Client: The target is a helix-turn-helix domain protein from Clostridium: MSGKSFGSILKEMRENQGLSMHDLGKEVNISPGYVCRLETESRDNISMDYFSRLAKRLKMPASIILEIYPDCFVDDISGVIFTLDELIVHGNFIFAKKDSDIHIKLGLQRIVQELERHILCKTRESEARLLSEIDKFKDKY

The starting minibinder is: SEEEIEEELQSKYEIFKLVYEILLENGELTESEISLFKSLMESFEQAKSVEEKAKYIKKINILIKMVAKRVEKNQ

In silico complex, binder last:
Amino acid sequence: MSGKSFGSILKEMRENQGLSMHDLGKEVNISPGYVCRLETESRDNISMDYFSRLAKRLKMPASIILEIYPDCFVDDISGVIFTLDELIVHGNFIFAKKDSDIHIKLGLQRIVQELERHILCKTRESEARLLSEIDKFKDKY
Amino acid sequence: SEEEIEEELQSKYEIFKLVYEILLENGELTESEISLFKSLMESFEQAKSVEEKAKYIKKINILIKMVAKRVEKNQ
């Protein structure tokens, strides 16, 4: 935790971009007086709408937002289990000697989903759907 | 209370949604990460129980931390 206030972060980022309080306020449709109060007072309850406009205009790094709202990120997340579909989406991996891209990920997700359905209900119909998804994926890659 | 827990989860969600929007506008998300964020956020919005909402909040939290760590390393 840096210990920096939101106001000091706001001022530093605004000044680094050469913006006056009036310029910033005009661009994000927030009064310059309100911008001035945010920078000079420790405010704990800025509206999310105003914060969003300012953070986006100033291209505030996400790491700074995590520092501003640290209590939101201290939840116990140990033992959280992602599904295989979710792991495929956010993972970086090699499959069939290729780096994973969106098309590889989508094809693998379909195959995994049909395999799970087949494991849960072993019918000829579910087997055919699984094989169909494998054939579609194989034909494109 | 259940209402107090739901309000806390909603407050966290609004901050998480802002972080997603910032990462997206800064070009710091892969297409796969965008798809997962959207899916988790939609699932949170459609969840009907506090338990389900809490589950999705934890998943979004993990995803934000993983992305933030990756972005920090690339600097």

Consultant: All structures and binding effects here are model predictions, so experiments might show something different.

Client: The first mutant changes the binder's Phe16 to Met and Glu25 to Asp, both in helix 1. Phe16 rests on the target's Cys72 and Phe73, and Glu25 on its Lys56. Any binding penalty?

Consultant: None is predicted, and no bonus either, so the starting design stays. Met16 keeps only the target's Phe73, and the shorter Asp25 has no steady partner. The lost contacts seem dispensable.

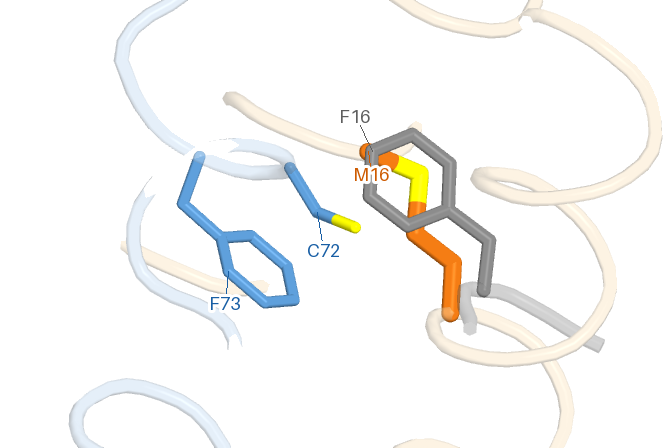
Phe16 to Met beside the target's Cys72 and Phe73, with the old side chain gray, the new one orange and target residues blue. Dashes in these pictures mark polar contacts in a single prediction; the description keeps to bonds found in a majority of the models.

Client: Take Lys12 to Leu and Glu14 to Ala. Lys12 lies against the target's Cys72 and forms a salt bridge with its Asp75, while Glu14 grazes its Met48. Would these likely compromise the binder's hold?

Consultant: Yes, the predicted hold weakens. Both new residues keep the nonpolar contacts, but leucine cannot pair with the target's Asp75, which may be the cost.

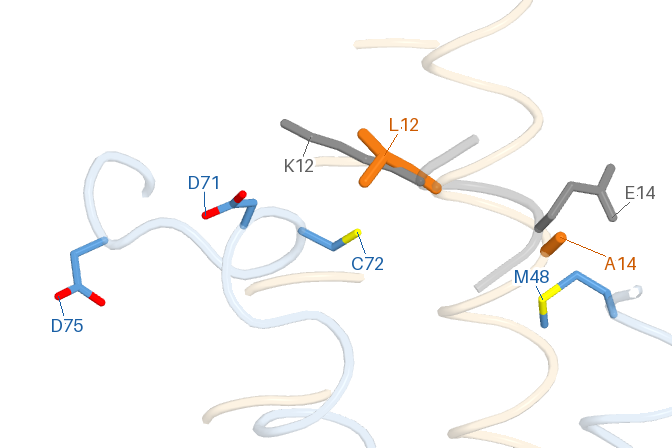
Lys12 to Leu and Glu14 to Ala, with the target's Met48, Cys72 and Asp75.

Client: Consider Ser32 to Asp in helix 2, with Ile64 to Met and Met66 to Gln in helix 3. On the target, Ser32 skims Val89, Ile102 and Lys105, Ile64 meets Phe73, and Met66 meets His90. Would this mutant lose grip?

Consultant: Yes, its modelled grip loosens greatly. Gln66 hydrogen-bonds to the target's His90, but Met64 leaves its Phe73, and the binder's Ile22 loses the target's Ile65. Lost packing could be responsible, as could the charge of Asp32 beside a largely nonpolar patch.

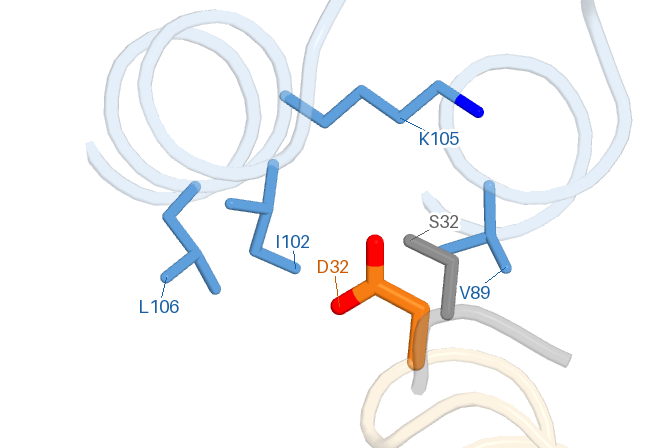
Ser32 to Asp near the target's Val89, Ile102, Lys105 and Leu106.

Client: Any penalty from Ser32 to Thr with Lys65 to Leu? Ser32 has just those light contacts, while Lys65 lies on the target's Phe73 and hydrogen-bonds to its backbone.

Consultant: Neither penalty nor bonus is predicted. Thr32 settles against the target's Ile102, Lys105 and Leu106, and Leu65 against its Phe73 and Asp75. However, the hydrogen bond from position 65 and the binder's Lys12 salt bridge both go, so gains and losses may cancel.

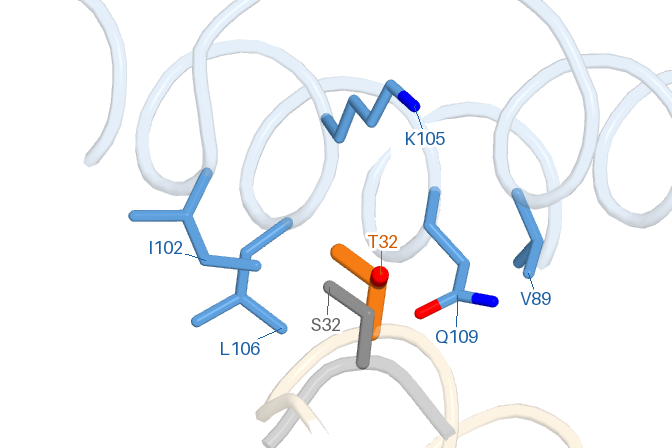
Ser32 to Thr with the target's Ile102, Lys105 and Leu106.

Client: Would Ile22 to Val and Met66 to Glu compromise the hold? Ile22 sits on the target's Ala55 and Ile65, and Met66 on its His90.

Consultant: Unlikely; the hold is predicted to tighten, making this the best design so far. Glu66 hydrogen-bonds to the target's His90. Val22 keeps the target's Ile65, while the binder's Leu18 and Val19 gain the target's Ile65 and Leu66, respectively. The smaller valine may let helix 1 seat better, though either mutation could be responsible.

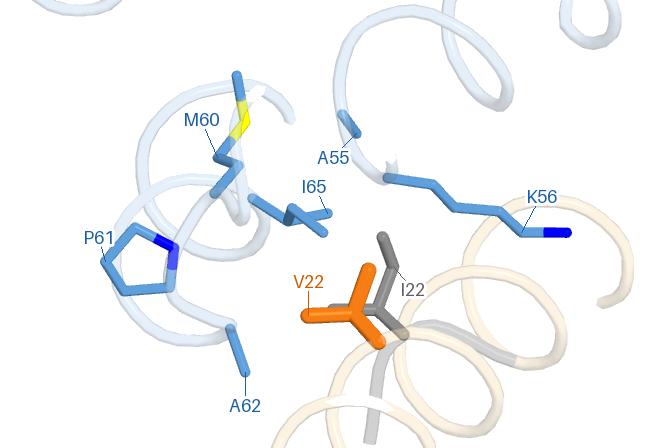
Ile22 to Val among the target's Ala55, Ala62 and Ile65.

Client: Building on that, would Tyr56 to Val and Glu72 to Asp cost any grip? Both are in helix 3, where Tyr56 brushes the target's Glu86 and Glu72 has no steady partner.

Consultant: No, the computed grip stays about the same, and neither is kept. Val56 makes no lasting contact and Asp72 only grazes the target's Ser63, so both seem peripheral.

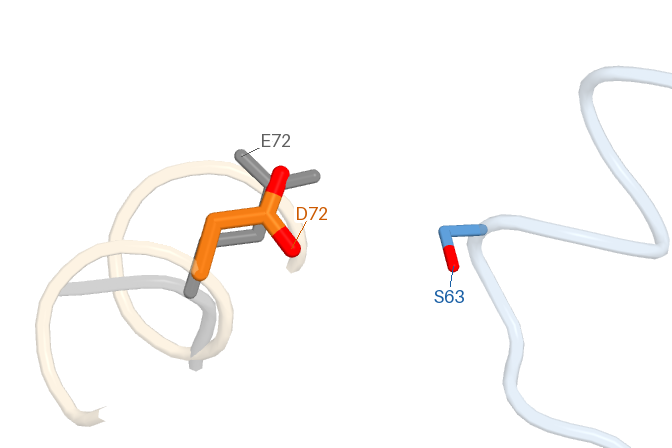
Glu72 to Asp near the target's Ser63.

Client: Any penalty from Ile15 to Met, Phe16 to Met and Ile57 to Leu? On the target, Ile15 nestles among Met48, Tyr69, Cys72 and Phe73, Phe16 covers Cys72 and Phe73, and Ile57 skims Asp75.

Consultant: The predictions show none, and no bonus. Met15 keeps the same partners, Met16 keeps the target's Phe73, and Leu57 has no steady contact. The pocket around the binder's position 15 seems to accept different nonpolar shapes.

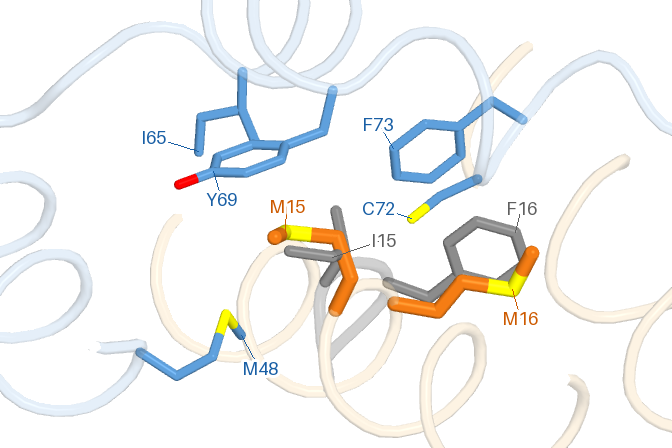
Ile15 to Met and Phe16 to Met against the target's Met48, Tyr69, Cys72 and Phe73.

Client: What about Ile15 to Val with Ser32 to Gln? Ile15 fills that pocket, and Ser32 now hydrogen-bonds to the target's Lys105. Is the hold compromised?

Consultant: Unlikely; it is expected to stay much the same. Val15 reaches the same target residues despite its smaller size. Gln32 gives up the hydrogen bond, and the binder's Glu31 leaves the target's Ile102, apparently at little net cost.

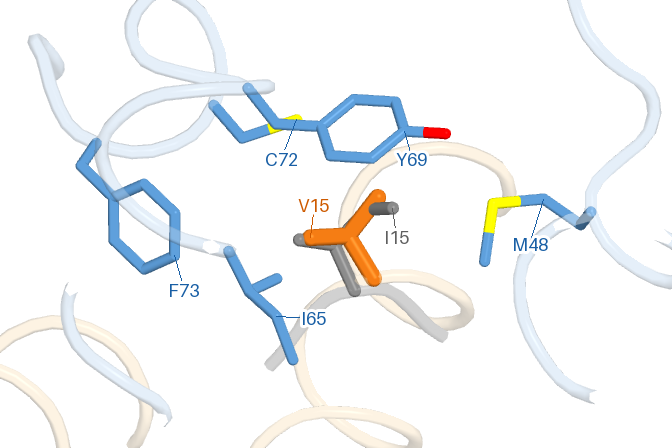
Ile15 to Val among the target's Met48, Tyr69, Cys72 and Phe73.

Client: Suppose Lys59 goes to Glu and Glu66 to Leu. Lys59 lies along the target's Val80 and Phe82 and forms a salt bridge with its Glu86, while Glu66 bonds to its His90. Would the binder lose grip?

Consultant: Yes, a great deal in the prediction. The binder shifts, with Glu59 pairing with the target's Arg110 and Leu66 landing on its Val89, Ile102 and Lys105. Glu59 would probably repel the target's Glu86 in the old position, and leucine cannot hydrogen-bond to its His90, so both may contribute.

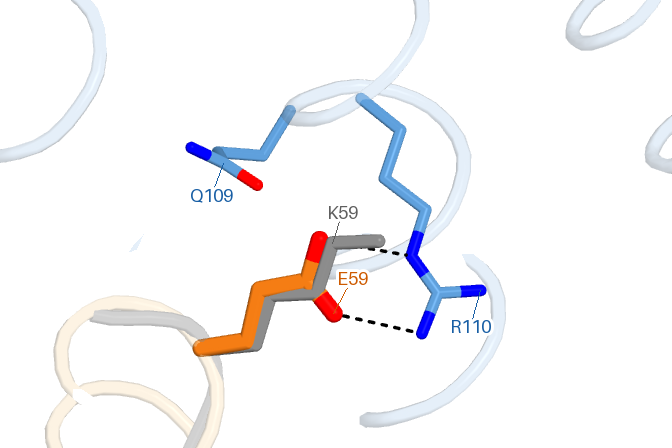
Lys59 to Glu near the target's Gln109 and Arg110, with the old binder laid onto the new pose.

Client: Any penalty from Glu31 to Ala, Ser35 to Glu and Glu72 to Tyr? Glu31 rests on the target's Ile102, Ser35 skims its Val89 and Leu106, and Glu72 has no steady partner.

Consultant: None is predicted, nor any gain. Ala31 keeps its contact, and Glu35 touches only lightly. Tyr72 hydrogen-bonds to the backbone of the target's Ala62 and Ser63, but the binder's Ile15 loses the target's Met48, perhaps offsetting that.

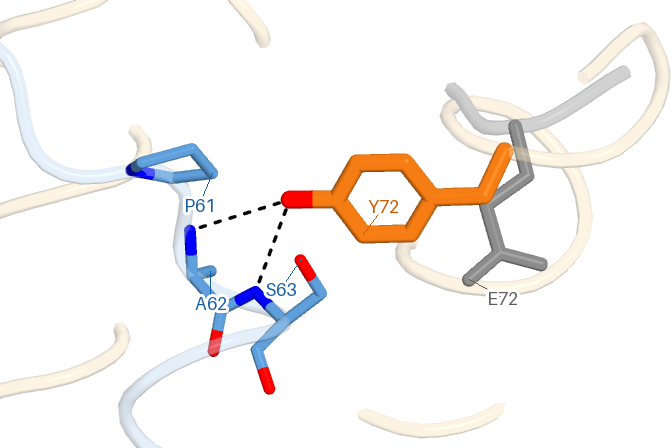
Glu72 to Tyr beside the target's Pro61, Ala62 and Ser63.

Client: Would Ile15 to Val, Leu40 to Phe and Lys55 to Gln compromise the hold? Ile15 occupies its pocket, Leu40 in helix 2 just reaches the target's Glu86, and Lys55 in helix 3 has no steady contact.

Consultant: Unlikely; the modelled hold tightens, and this becomes the best design so far. Phe40 lies against the target's Phe82 and Glu86, while Val15 keeps the pocket contacts and Gln55 stays free. The added aromatic packing is a plausible cause, though no mutant isolates it.

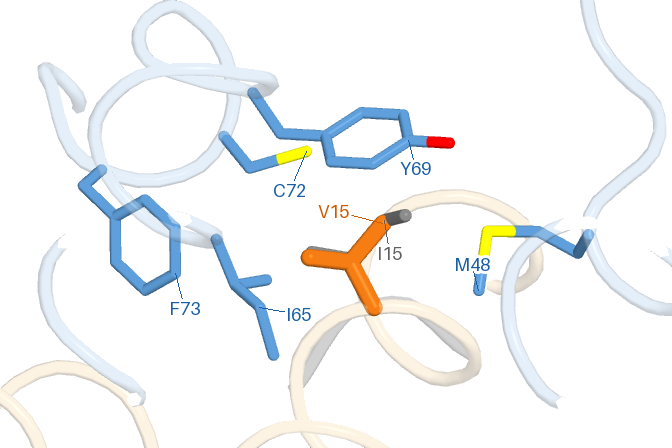
Ile15 to Val with the target's Met48, Tyr69, Cys72 and Phe73.

Client: From there, would Leu18 to Glu and Glu66 to Arg loosen the grip? Leu18 spans the target's Met48, Phe51, Ser52, Ala55, Lys56 and Ile65, and Glu66 bonds to its His90.

Consultant: Yes, the predicted loss is large. Arg66 still bonds to the target's His90, but Glu18 retains only its Met48 and Ser52, hydrogen-bonding to the serine. That probably cannot repay putting a charge on a mostly nonpolar surface, although the charge reversal at position 66 may also matter.

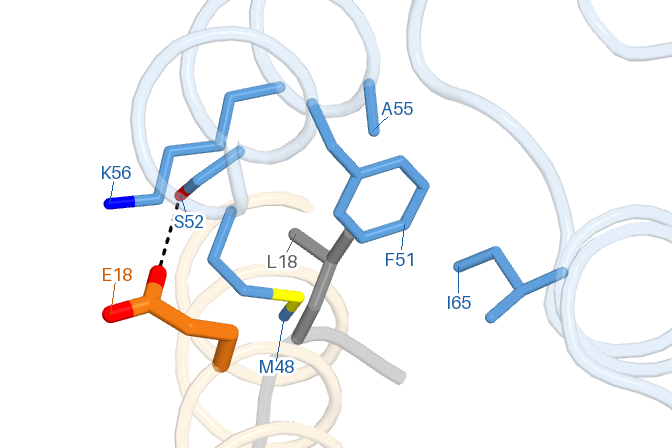
Leu18 to Glu with the target's Met48, Phe51, Ser52 and Ile65.

Client: Any penalty from Tyr56 to Gln and Leu63 to Asp? Tyr56 grazes the target's Glu86, and Leu63, in helix 3, currently has no steady target contact.

Consultant: Yes, a heavy predicted penalty. Neither new residue engages the target, so their contacts don't explain it. Elsewhere, backbone hydrogen bonds appear, but the binder's Lys12, Glu31 and Ser32 lose interactions. Aspartate favors helices poorly and may disturb the binder's own packing.

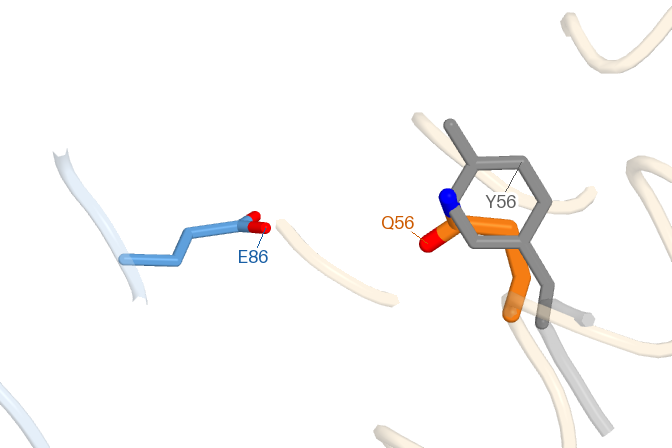
Tyr56 to Gln near the target's Glu86.

Client: Would Leu36 to Gln, Phe40 to Val and Gln55 to Arg compromise the hold? Leu36, in helix 2, sits on the target's Val89 and His90, Phe40 on its Phe82 and Glu86, and Gln55 is free.

Consultant: Yes, the computed hold weakens. Gln36 keeps its partners and adds hydrogen bonds, and Arg55 stays free. Val40, however, falls short of the target's Phe82, and the binder's Lys59 loses the target's Val80. The new polar bonds seemingly cannot replace that packing.

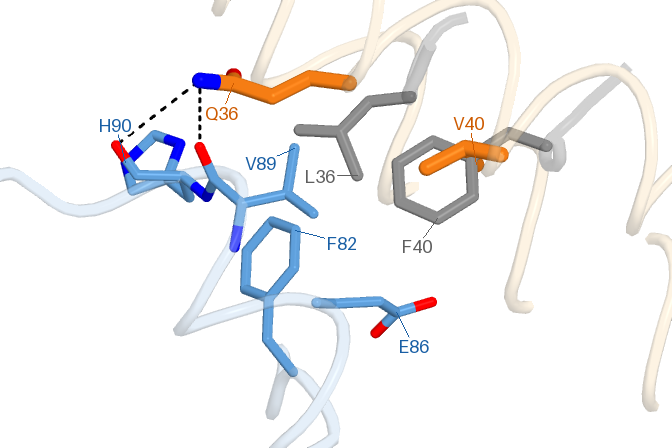
Leu36 to Gln and Phe40 to Val with the target's Phe82, Glu86, Val89 and His90.

Client: Would a mutant with Val22 to Lys, Ser32 to Val and Lys58 to Ser lose grip? On the target, Val22 meets Ala62 and Ile65, Ser32 bonds to Lys105, and Lys58 lies along Ile77 and Val80.

Consultant: Yes, its grip is predicted to loosen sharply. Val32 trades its bond for the target's Val89 and Ile102, and Ser58 hardly reaches the target's loop. Lys22 loses the target's Ile65, and the binder's Leu18 loses much of its packing, suggesting that the long, charged lysine unseats helix 1. The other mutations may share the blame.

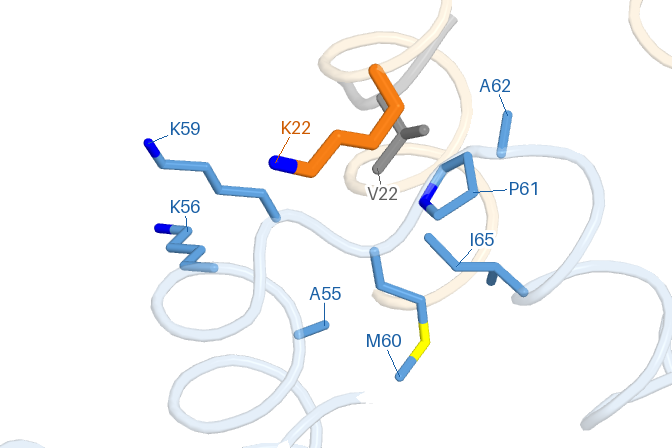
Val22 to Lys among the target's Ala55, Lys56, Ala62 and Ile65.

Client: Any penalty from Phe16 to Met with Ser35 to Ile? Phe16 covers the target's Cys72 and Phe73, and Ser35 skims its Val89 and Leu106.

Consultant: None; the prediction is a bonus, and both are kept. Met16 retains the target's Phe73, while Ile35 fits against its Val89, Ile102 and Leu106. Earlier mutants containing Met16 made little difference, so filling this nonpolar patch is the likelier explanation.

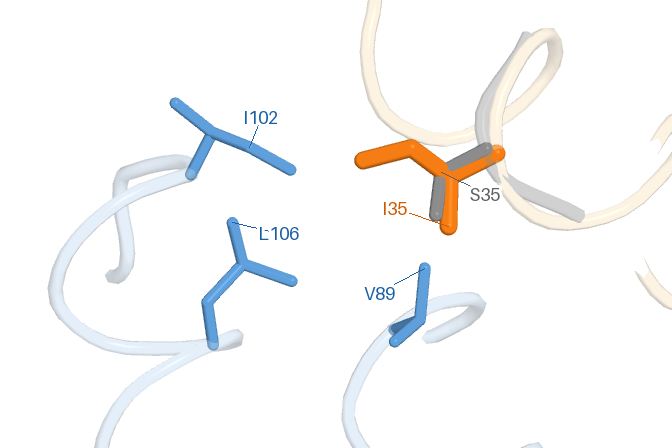
Ser35 to Ile against the target's Val89, Ile102 and Leu106.

Client: Which design is best overall?

Consultant: That last mutant, which is predicted to bind far better than the start, with a confidently modelled interface. It carries Ile15 to Val, Phe16 to Met, Ile22 to Val, Ser35 to Ile, Leu40 to Phe, Lys55 to Gln and Met66 to Glu.

Its sequence is: SEEEIEEELQSKYEVMKLVYEVLLENGELTESEIILFKSFMESFEQAKSVEEKAQYIKKINILIKEVAKRVEKNQ

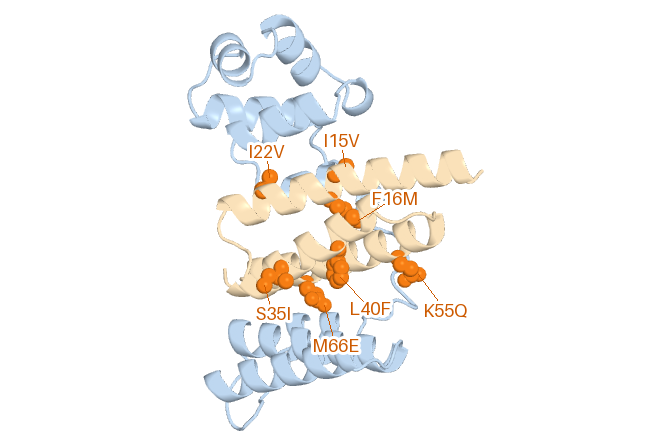
The final complex, with the target pale blue, the binder pale orange and side chains that differ from the start as orange spheres.

Client: So what does this target want from a binder?

Consultant: The predictions favor nonpolar side chains at binder positions 15, 18, 19 and 22, covering the target's Met48, Phe51, Ile65 and Phe73. In helix 2, they favor Ile35 and Leu36 around the target's Val89, and an aromatic at position 40 against its Phe82. In helix 3, Lys58 and Ile62 cover the target's Ile77 and Val80. The favored polar pairs, binder first, are Lys12 with Asp75, Lys59 with Glu86, and Glu66 with His90.

The predictions disfavor mutants with a charge at binder position 18 or 22, aspartate at 32 or 63, glutamate at 59, or hydrogen bonds gained at the expense of packing. Since the mutations came in groups, each of these individual preferences remains an inference.